The target was the ferrous iron transporter FeoA-like domain-containing protein from Halobacteriaceae.

Target sequence: MNSSEESGTVVAEMEAGQTGRIERVGAEIRKQVTSMGVRPGQELEFHTKQPFNGPVVVSVGHSMTSLSREYARQIIVSLE

Starting nanobody, numbered sequentially along the chain: QVQLVETGGGLVQAGGSLRLSCAASGRTISGYIMAWFRQAPGTEREFVALIFTDGGTKYADSVKGRFVISRDNDKNMAYLQMNSLKSEDTAIYYCGARGNRDIDGLGKPDGYQYWGQGTQVTVSS

Predicted starting complex, target first:
């Protein structure tokens, strides 16, 4: 079945200072990131991106955390 | 619409190398995850490699360390460098494209919106 074009913004492509509500988390990473508070409905703020395919630093809820670039490519937010 | 055309296939001896190219037209590939799949007779289309819009890559275990996927957004091209080829790599290789916000099932052909016609790679012993 053909899927329609997905909406939202990929976390790995956010810019410093942007905030959004998490809409979708890739099934492959869901277990791993749920303990960090990364789940649909939570607020995410993007802080910085480390160079050379390094991790991104975000806040989810009130907790700051580091996400690998691989994980950040699999989280979709609705920008606010 | 994105049209994809693969080139670079052929006959090669085991241990040899080939470089496949995937030329895109219609739209720039800058917003698309690009992937290579392959299909041997009597089998389902199998994931080989993908490359995200930012250059990050994933590989099937069977090709890791031997194949390198790359992209050149300015030329609207994706490539698959295949080294240390084995007879089990014999297949038709397909280039596929999907939007970067479609985040599940990246290794499954169902999720890819555009496909090329395929190029035959035959590895002889």

All the structures and binding outcomes here were predicted by computer, not measured.

The first mutant was G99D+Q113R, and the predicted binding improved over the starting design. Both positions lay in the binder's CDR3 loop. Gln113 had only grazed the target's Glu5, and neither Asp99 nor Arg113 made a stable contact, so the contacts did not explain the gain. This pair became the running best.

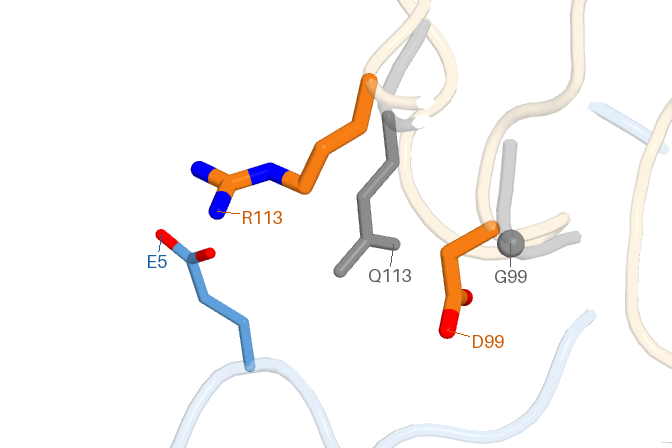
G99D and Q113R near target Glu5, with old side chains in gray, new ones in orange and target residues in blue. Here and below, any dashes link polar atoms that lie close in one sampled model; only those that persist from model to model count as bonds in the text.

The predicted affinity of K58R+I103A came out far behind the running best. In CDR2, Lys58 had formed salt bridges with the target's Glu28 and Glu70, while in CDR3, Ile103 had rested against target Arg24, Val25, Gly26, Gln74 and Ile76. The mutant could not be placed reliably on the target. Alanine would fill much less of that surface, but this pair alone could not show which mutation mattered.

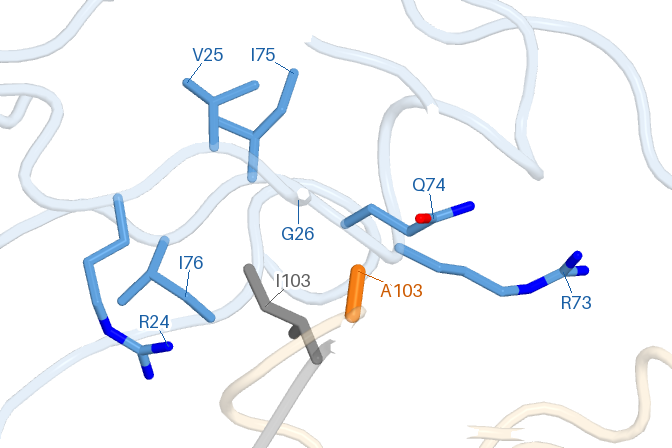
I103A, overlaid on the earlier design's pose, with target Arg24, Val25, Gly26, Gln74 and Ile76.

Carrying G107F, the binder was predicted to be severely impaired. Gly107, in CDR3, had made no lasting contact with the target, yet phenylalanine there left the binding pose uncertain. Glycine permits backbone angles that other residues resist, so the loop may have needed it for its shape.

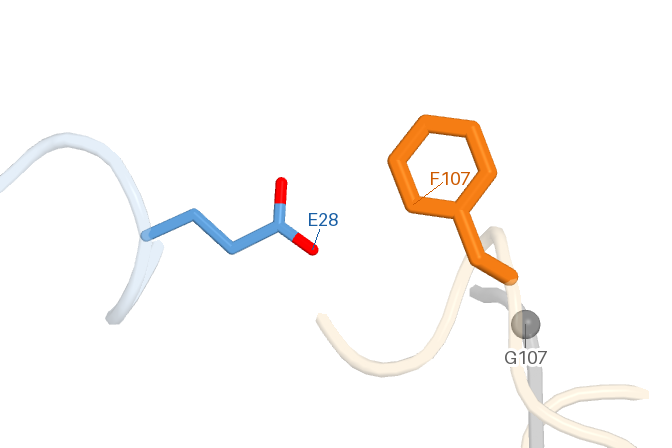
G107F beside target Glu28.

The T53S+K58S+R101F change seemed to hurt predicted binding badly. Thr53 in CDR2 had hydrogen-bonded to target Glu13, and Lys58 had paired with target Glu28 and Glu70. Arg101 in CDR3 had lain against target Glu6, Gly8 and Ile76, with hydrogen bonds to the Glu6 backbone and, through its own backbone, to Arg24. No dependable pose emerged. The mutations removed positive charges facing acidic residues, though their separate effects were unknown.

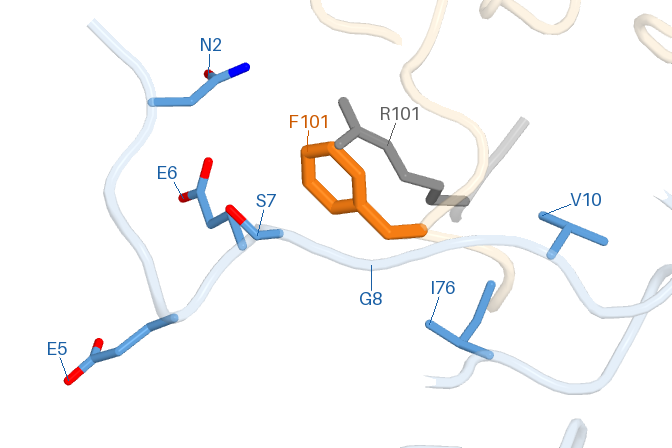
R101F among target Glu6, Ser7, Gly8, Val10 and Ile76.

For R101N+D104E, the prediction was weaker binding than the running best. Asn101 kept the hydrogen bonds to target Glu6 and Arg24 and added one to the Gly8 backbone, but no longer lay against Ile76. Further along CDR3, Asp104 had hydrogen-bonded to the backbone of target Ala27, whereas the longer Glu104 merely brushed that region. Either loss could have contributed.

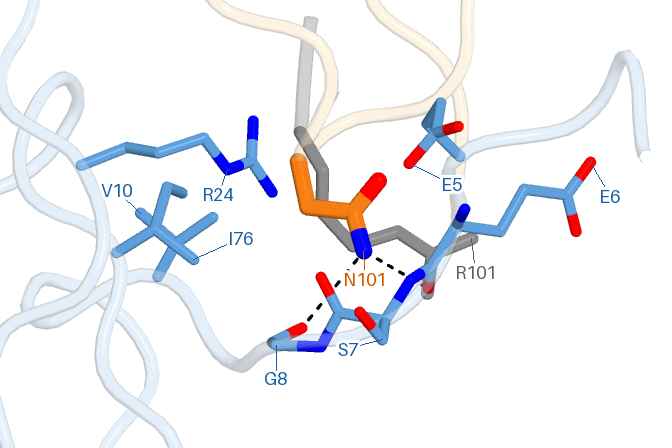
R101N with target Glu6, Gly8, Arg24 and Ile76.

The computed affinity of K58R on its own came out ahead, making it the running best. Like the lysine, Arg58 formed salt bridges with target Glu28 and Glu70. Its broad guanidinium group offers more hydrogen-bond donors and may have spanned the carboxylates better. This also pointed to I103A as the likely cause of the earlier pair's decline, suggesting that position 103 needed some hydrophobic bulk.

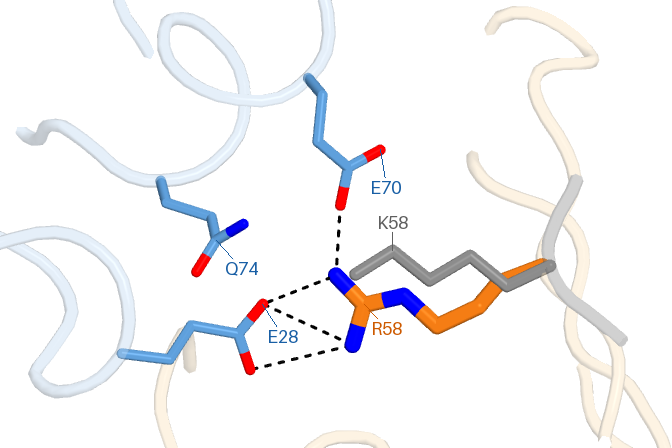
K58R with target Glu28, Glu70 and Gln74.

With R101Q, the binder was impaired in predicted binding relative to the running best. Gln101 kept the contact with target Ile76 and the backbone bond to Arg24, but shifted its other hydrogen bond from target Glu6 to Gly8. The binder's Asp99 and Asp102 also lost touch with Glu6, while its Asp54 settled against target Arg73. Glutamine may have been a poor trade because it gave up the charge without offering much nonpolar surface.

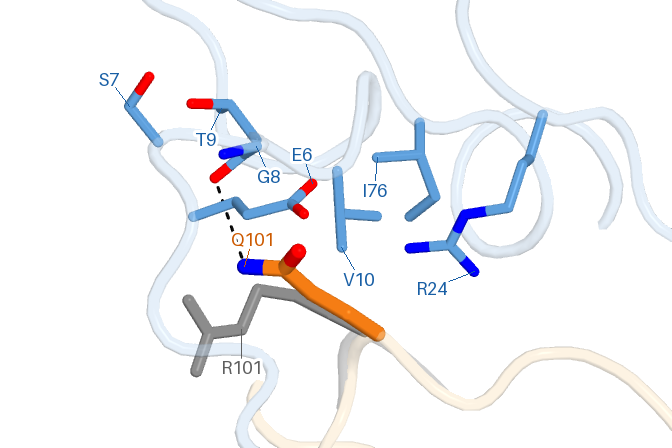
R101Q with target Glu6, Gly8, Arg24 and Ile76.

The R101Y change appeared to hurt a great deal in the prediction. Tyr101 touched target Glu6 and retained the backbone bond to Arg24, but lost both the hydrogen bond to Glu6 and the contact with Ile76. Again the binder's Asp99 and Asp102 came away from Glu6. The rigid ring probably could not settle where the flexible arginine had.

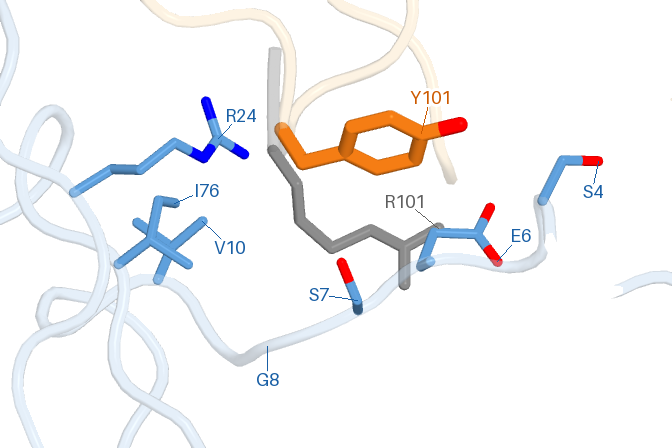
R101Y with target Glu6, Arg24 and Ile76.

The call on D54E was a large drop in predicted binding. In CDR2, Asp54 had made a salt bridge with target Arg73. Glu54 kept that bridge and lay against the arginine, but its longer side chain also brought negative charge close to target Glu13. Repulsion was a plausible cost: this site seemed to need the right reach as well as the right charge.

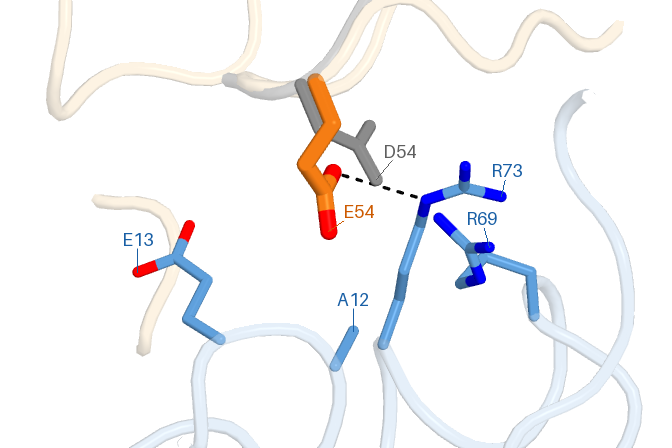
D54E with target Glu13 and Arg73.

Set against the running best, F52Y+D54N came out far behind in predicted affinity. Both CDR2 residues had engaged target Arg73, Phe52 by lying against it and Asp54 through the salt bridge. The mutant had no trustworthy pose. Neutral asparagine cannot form a salt bridge, which offered one explanation, but the added hydroxyl at position 52 could also have interfered.

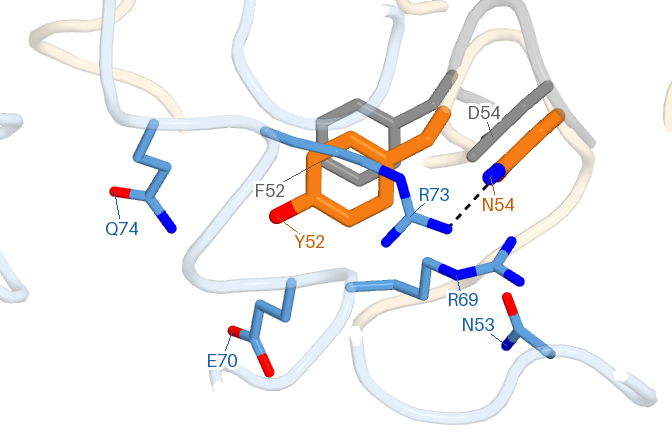
F52Y and D54N with target Arg69, Glu70, Arg73 and Gln74.

Carrying N100K, the binder was predicted to bind better, and this mutant became the running best. Asn100 in CDR3 had hydrogen-bonded to target Glu13. Lys100 made a salt bridge there instead and laid its side chain against target Val10 and Glu13. Lysine likely suited the spot because it combines a hydrocarbon stem with a charged tip. The binder's Arg101 also gained contact with target Ser7 and Gly8, and its Asp54 with Arg73.

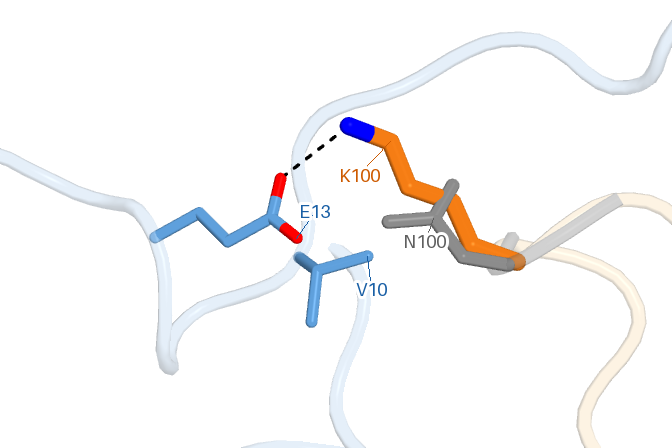
N100K with target Val10 and Glu13.

The G107F change, now made on this new background, seemed to hurt predicted binding severely. This time there was a pose to inspect, and Phe107 lay against target Glu28, which glycine had not steadily touched. An aromatic ring is a poor partner for a carboxylate, and it may have crowded the residue that binder Arg58 paired with, or strained the loop.

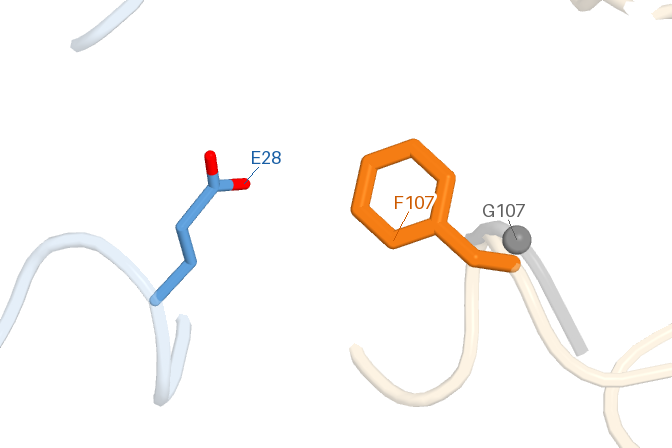
G107F next to target Glu28.

For R98K+R101L+I103V, all in CDR3, the prediction was improved binding, and the trio became the running best. Neither arginine nor lysine at position 98 held a contact. Leu101 gave up arginine's contacts with target Glu6 and Arg24 but stayed against Ser7, Gly8 and Ile76. Val103 kept target Gly26, Gln74 and Ile76 while releasing Arg24 and Val25.

Elsewhere in the binder, Leu106 now met target Gln74, Lys100 lay less closely on Glu13 while keeping its salt bridge, and Asp99 and Asp102 moved off Glu6. That removed a like-charge encounter for Asp102, but so had the weaker R101Q and R101Y mutants. Compact aliphatic side chains may have fitted well around Ile76, although no single mutation could be credited.

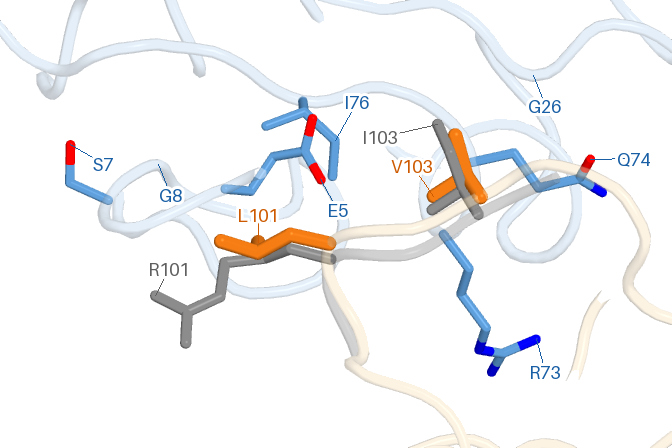
R101L and I103V with target Ser7, Gly8, Gly26, Gln74 and Ile76.

The modelled affinity of R58H fell far behind the running best. The salt bridges from Arg58 to target Glu28 and Glu70 disappeared, and His58 only skimmed Glu28. Histidine is shorter and mostly uncharged at neutral pH, so it probably lacked both the reach and the charge. A new salt bridge between binder Asp104 and target Arg30 did not make up the difference.

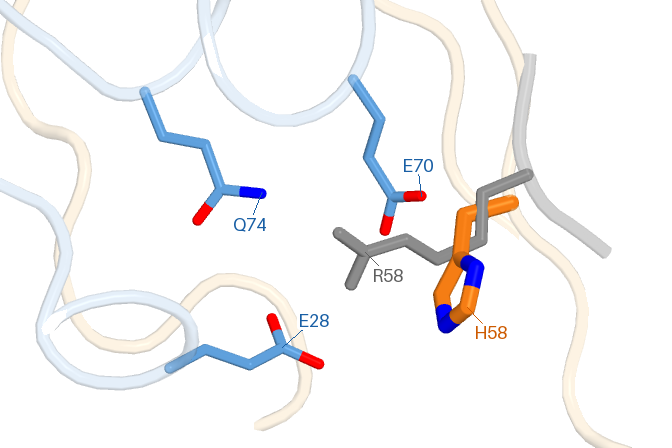
R58H with target Glu28, Glu70 and Gln74.

With G56N+K100N+L101Y, the binder was greatly impaired in predicted binding. Gly56 in CDR2 had been in only faint contact with target Arg73, Lys100 had engaged target Val10 and Glu13, and Leu101 had covered target Ser7, Gly8 and Ile76. The mutant's placement was unreliable. Reversing a favorable mutation at 100 and adding tyrosine at 101 were both plausible causes, leaving the effect of G56N unknown.

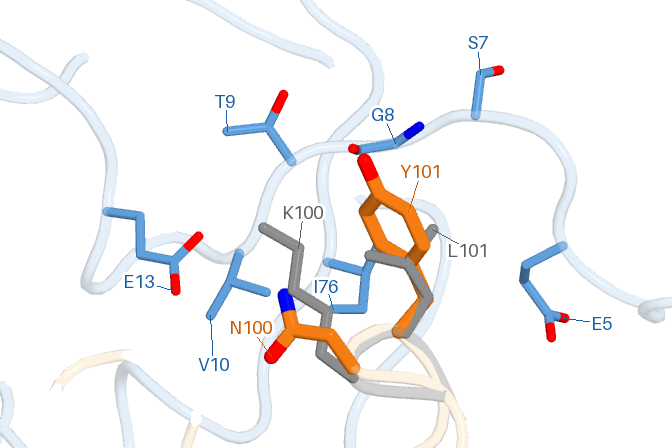
L101Y and K100N, overlaid on the earlier design's pose, with target Ser7, Gly8, Val10, Glu13 and Ile76.

The T53R+L106H change seemed to do serious harm to predicted binding. Thr53 had hydrogen-bonded to target Glu13, but Arg53 hardly reached it despite its opposite charge, perhaps because it was too large to fit well. His106 lay against target Gln74 as leucine had, and binder Lys100 regained close contact with Glu13. The lost hydrogen bond was the most visible cost, though the histidine could not be cleared.

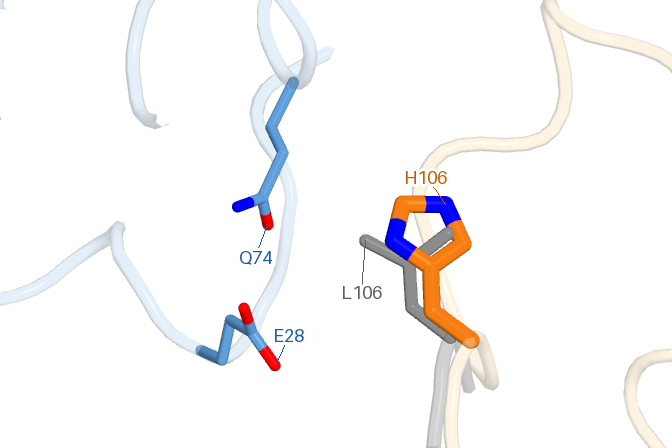
L106H with target Glu28 and Gln74.

The call on D104P was much weaker predicted binding. Asp104 had hydrogen-bonded to the backbone of target Ala27, and with proline no convincing complex was found. Proline has no polar side chain or backbone NH, and it restricts the chain, so it may have both removed that bond and distorted CDR3.

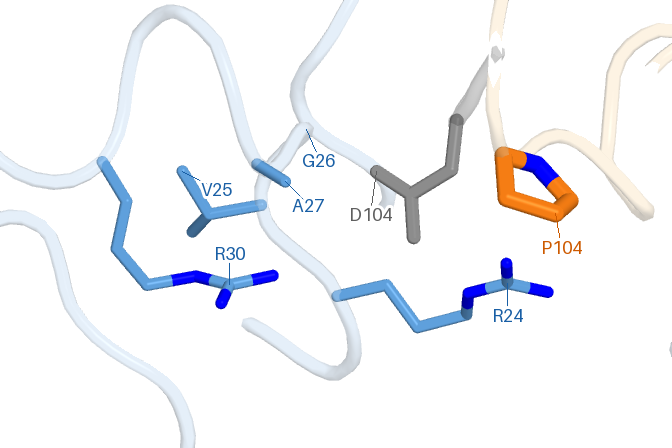
D104P, overlaid on the earlier design's pose, with target Gly26, Ala27 and Arg30.

The predicted affinity of D54G came out far behind the running best. The salt bridge and side-chain contact with target Arg73 were gone. Gly54 made a backbone hydrogen bond to target Glu13, and binder Val103 picked up target Arg24, but these apparently could not compensate. Together with D54E, this suggested that the site favored a short, acidic side chain.

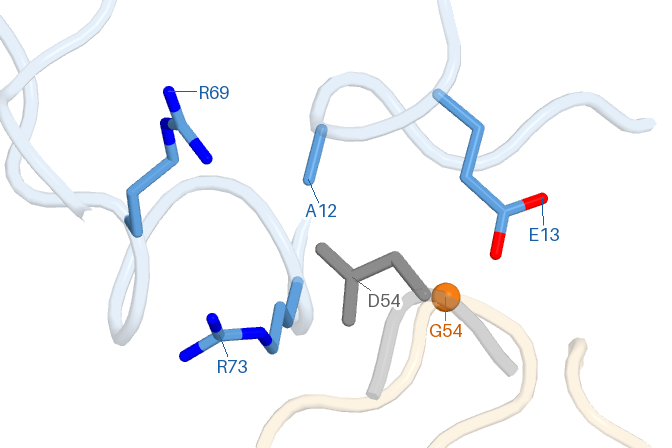
D54G with target Glu13 and Arg73.

The best design overall therefore carried K58R+R98K+G99D+N100K+R101L+I103V+Q113R. It was predicted to bind far better than the starting nanobody, with a confidently modelled interface.

Final sequence: QVQLVETGGGLVQAGGSLRLSCAASGRTISGYIMAWFRQAPGTEREFVALIFTDGGTRYADSVKGRFVISRDNDKNMAYLQMNSLKSEDTAIYYCGAKDKLDVDGLGKPDGYRYWGQGTQVTVSS

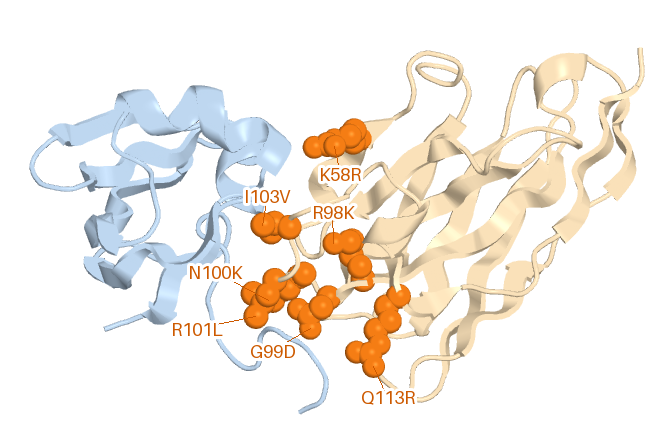
The whole final complex, with the target in pale blue, the binder in pale orange and the side chains that differ from the start as orange spheres.

So what did this target want? The predictions favored charges matched in both sign and reach. In the binder's CDR2, that meant arginine at 58 for target Glu28 and Glu70, and aspartate at 54 for target Arg73, with Phe52 lying against the same arginine. Target Glu13 was best served by the small, polar Thr53 and by Lys100, whose stem also covered target Val10.

In the rest of CDR3, the predictions favored moderately sized aliphatic side chains: Leu101 and Val103, adopted together, around target Ile76, and Leu106 against target Gln74. They also favored keeping Asp104 for the backbone of target Ala27 and glycine at 107. The things to avoid were tyrosine or glutamine at 101, histidine at 58, a longer acid or a missing side chain at 54, proline at 104, phenylalanine at 107 and probably alanine at 103.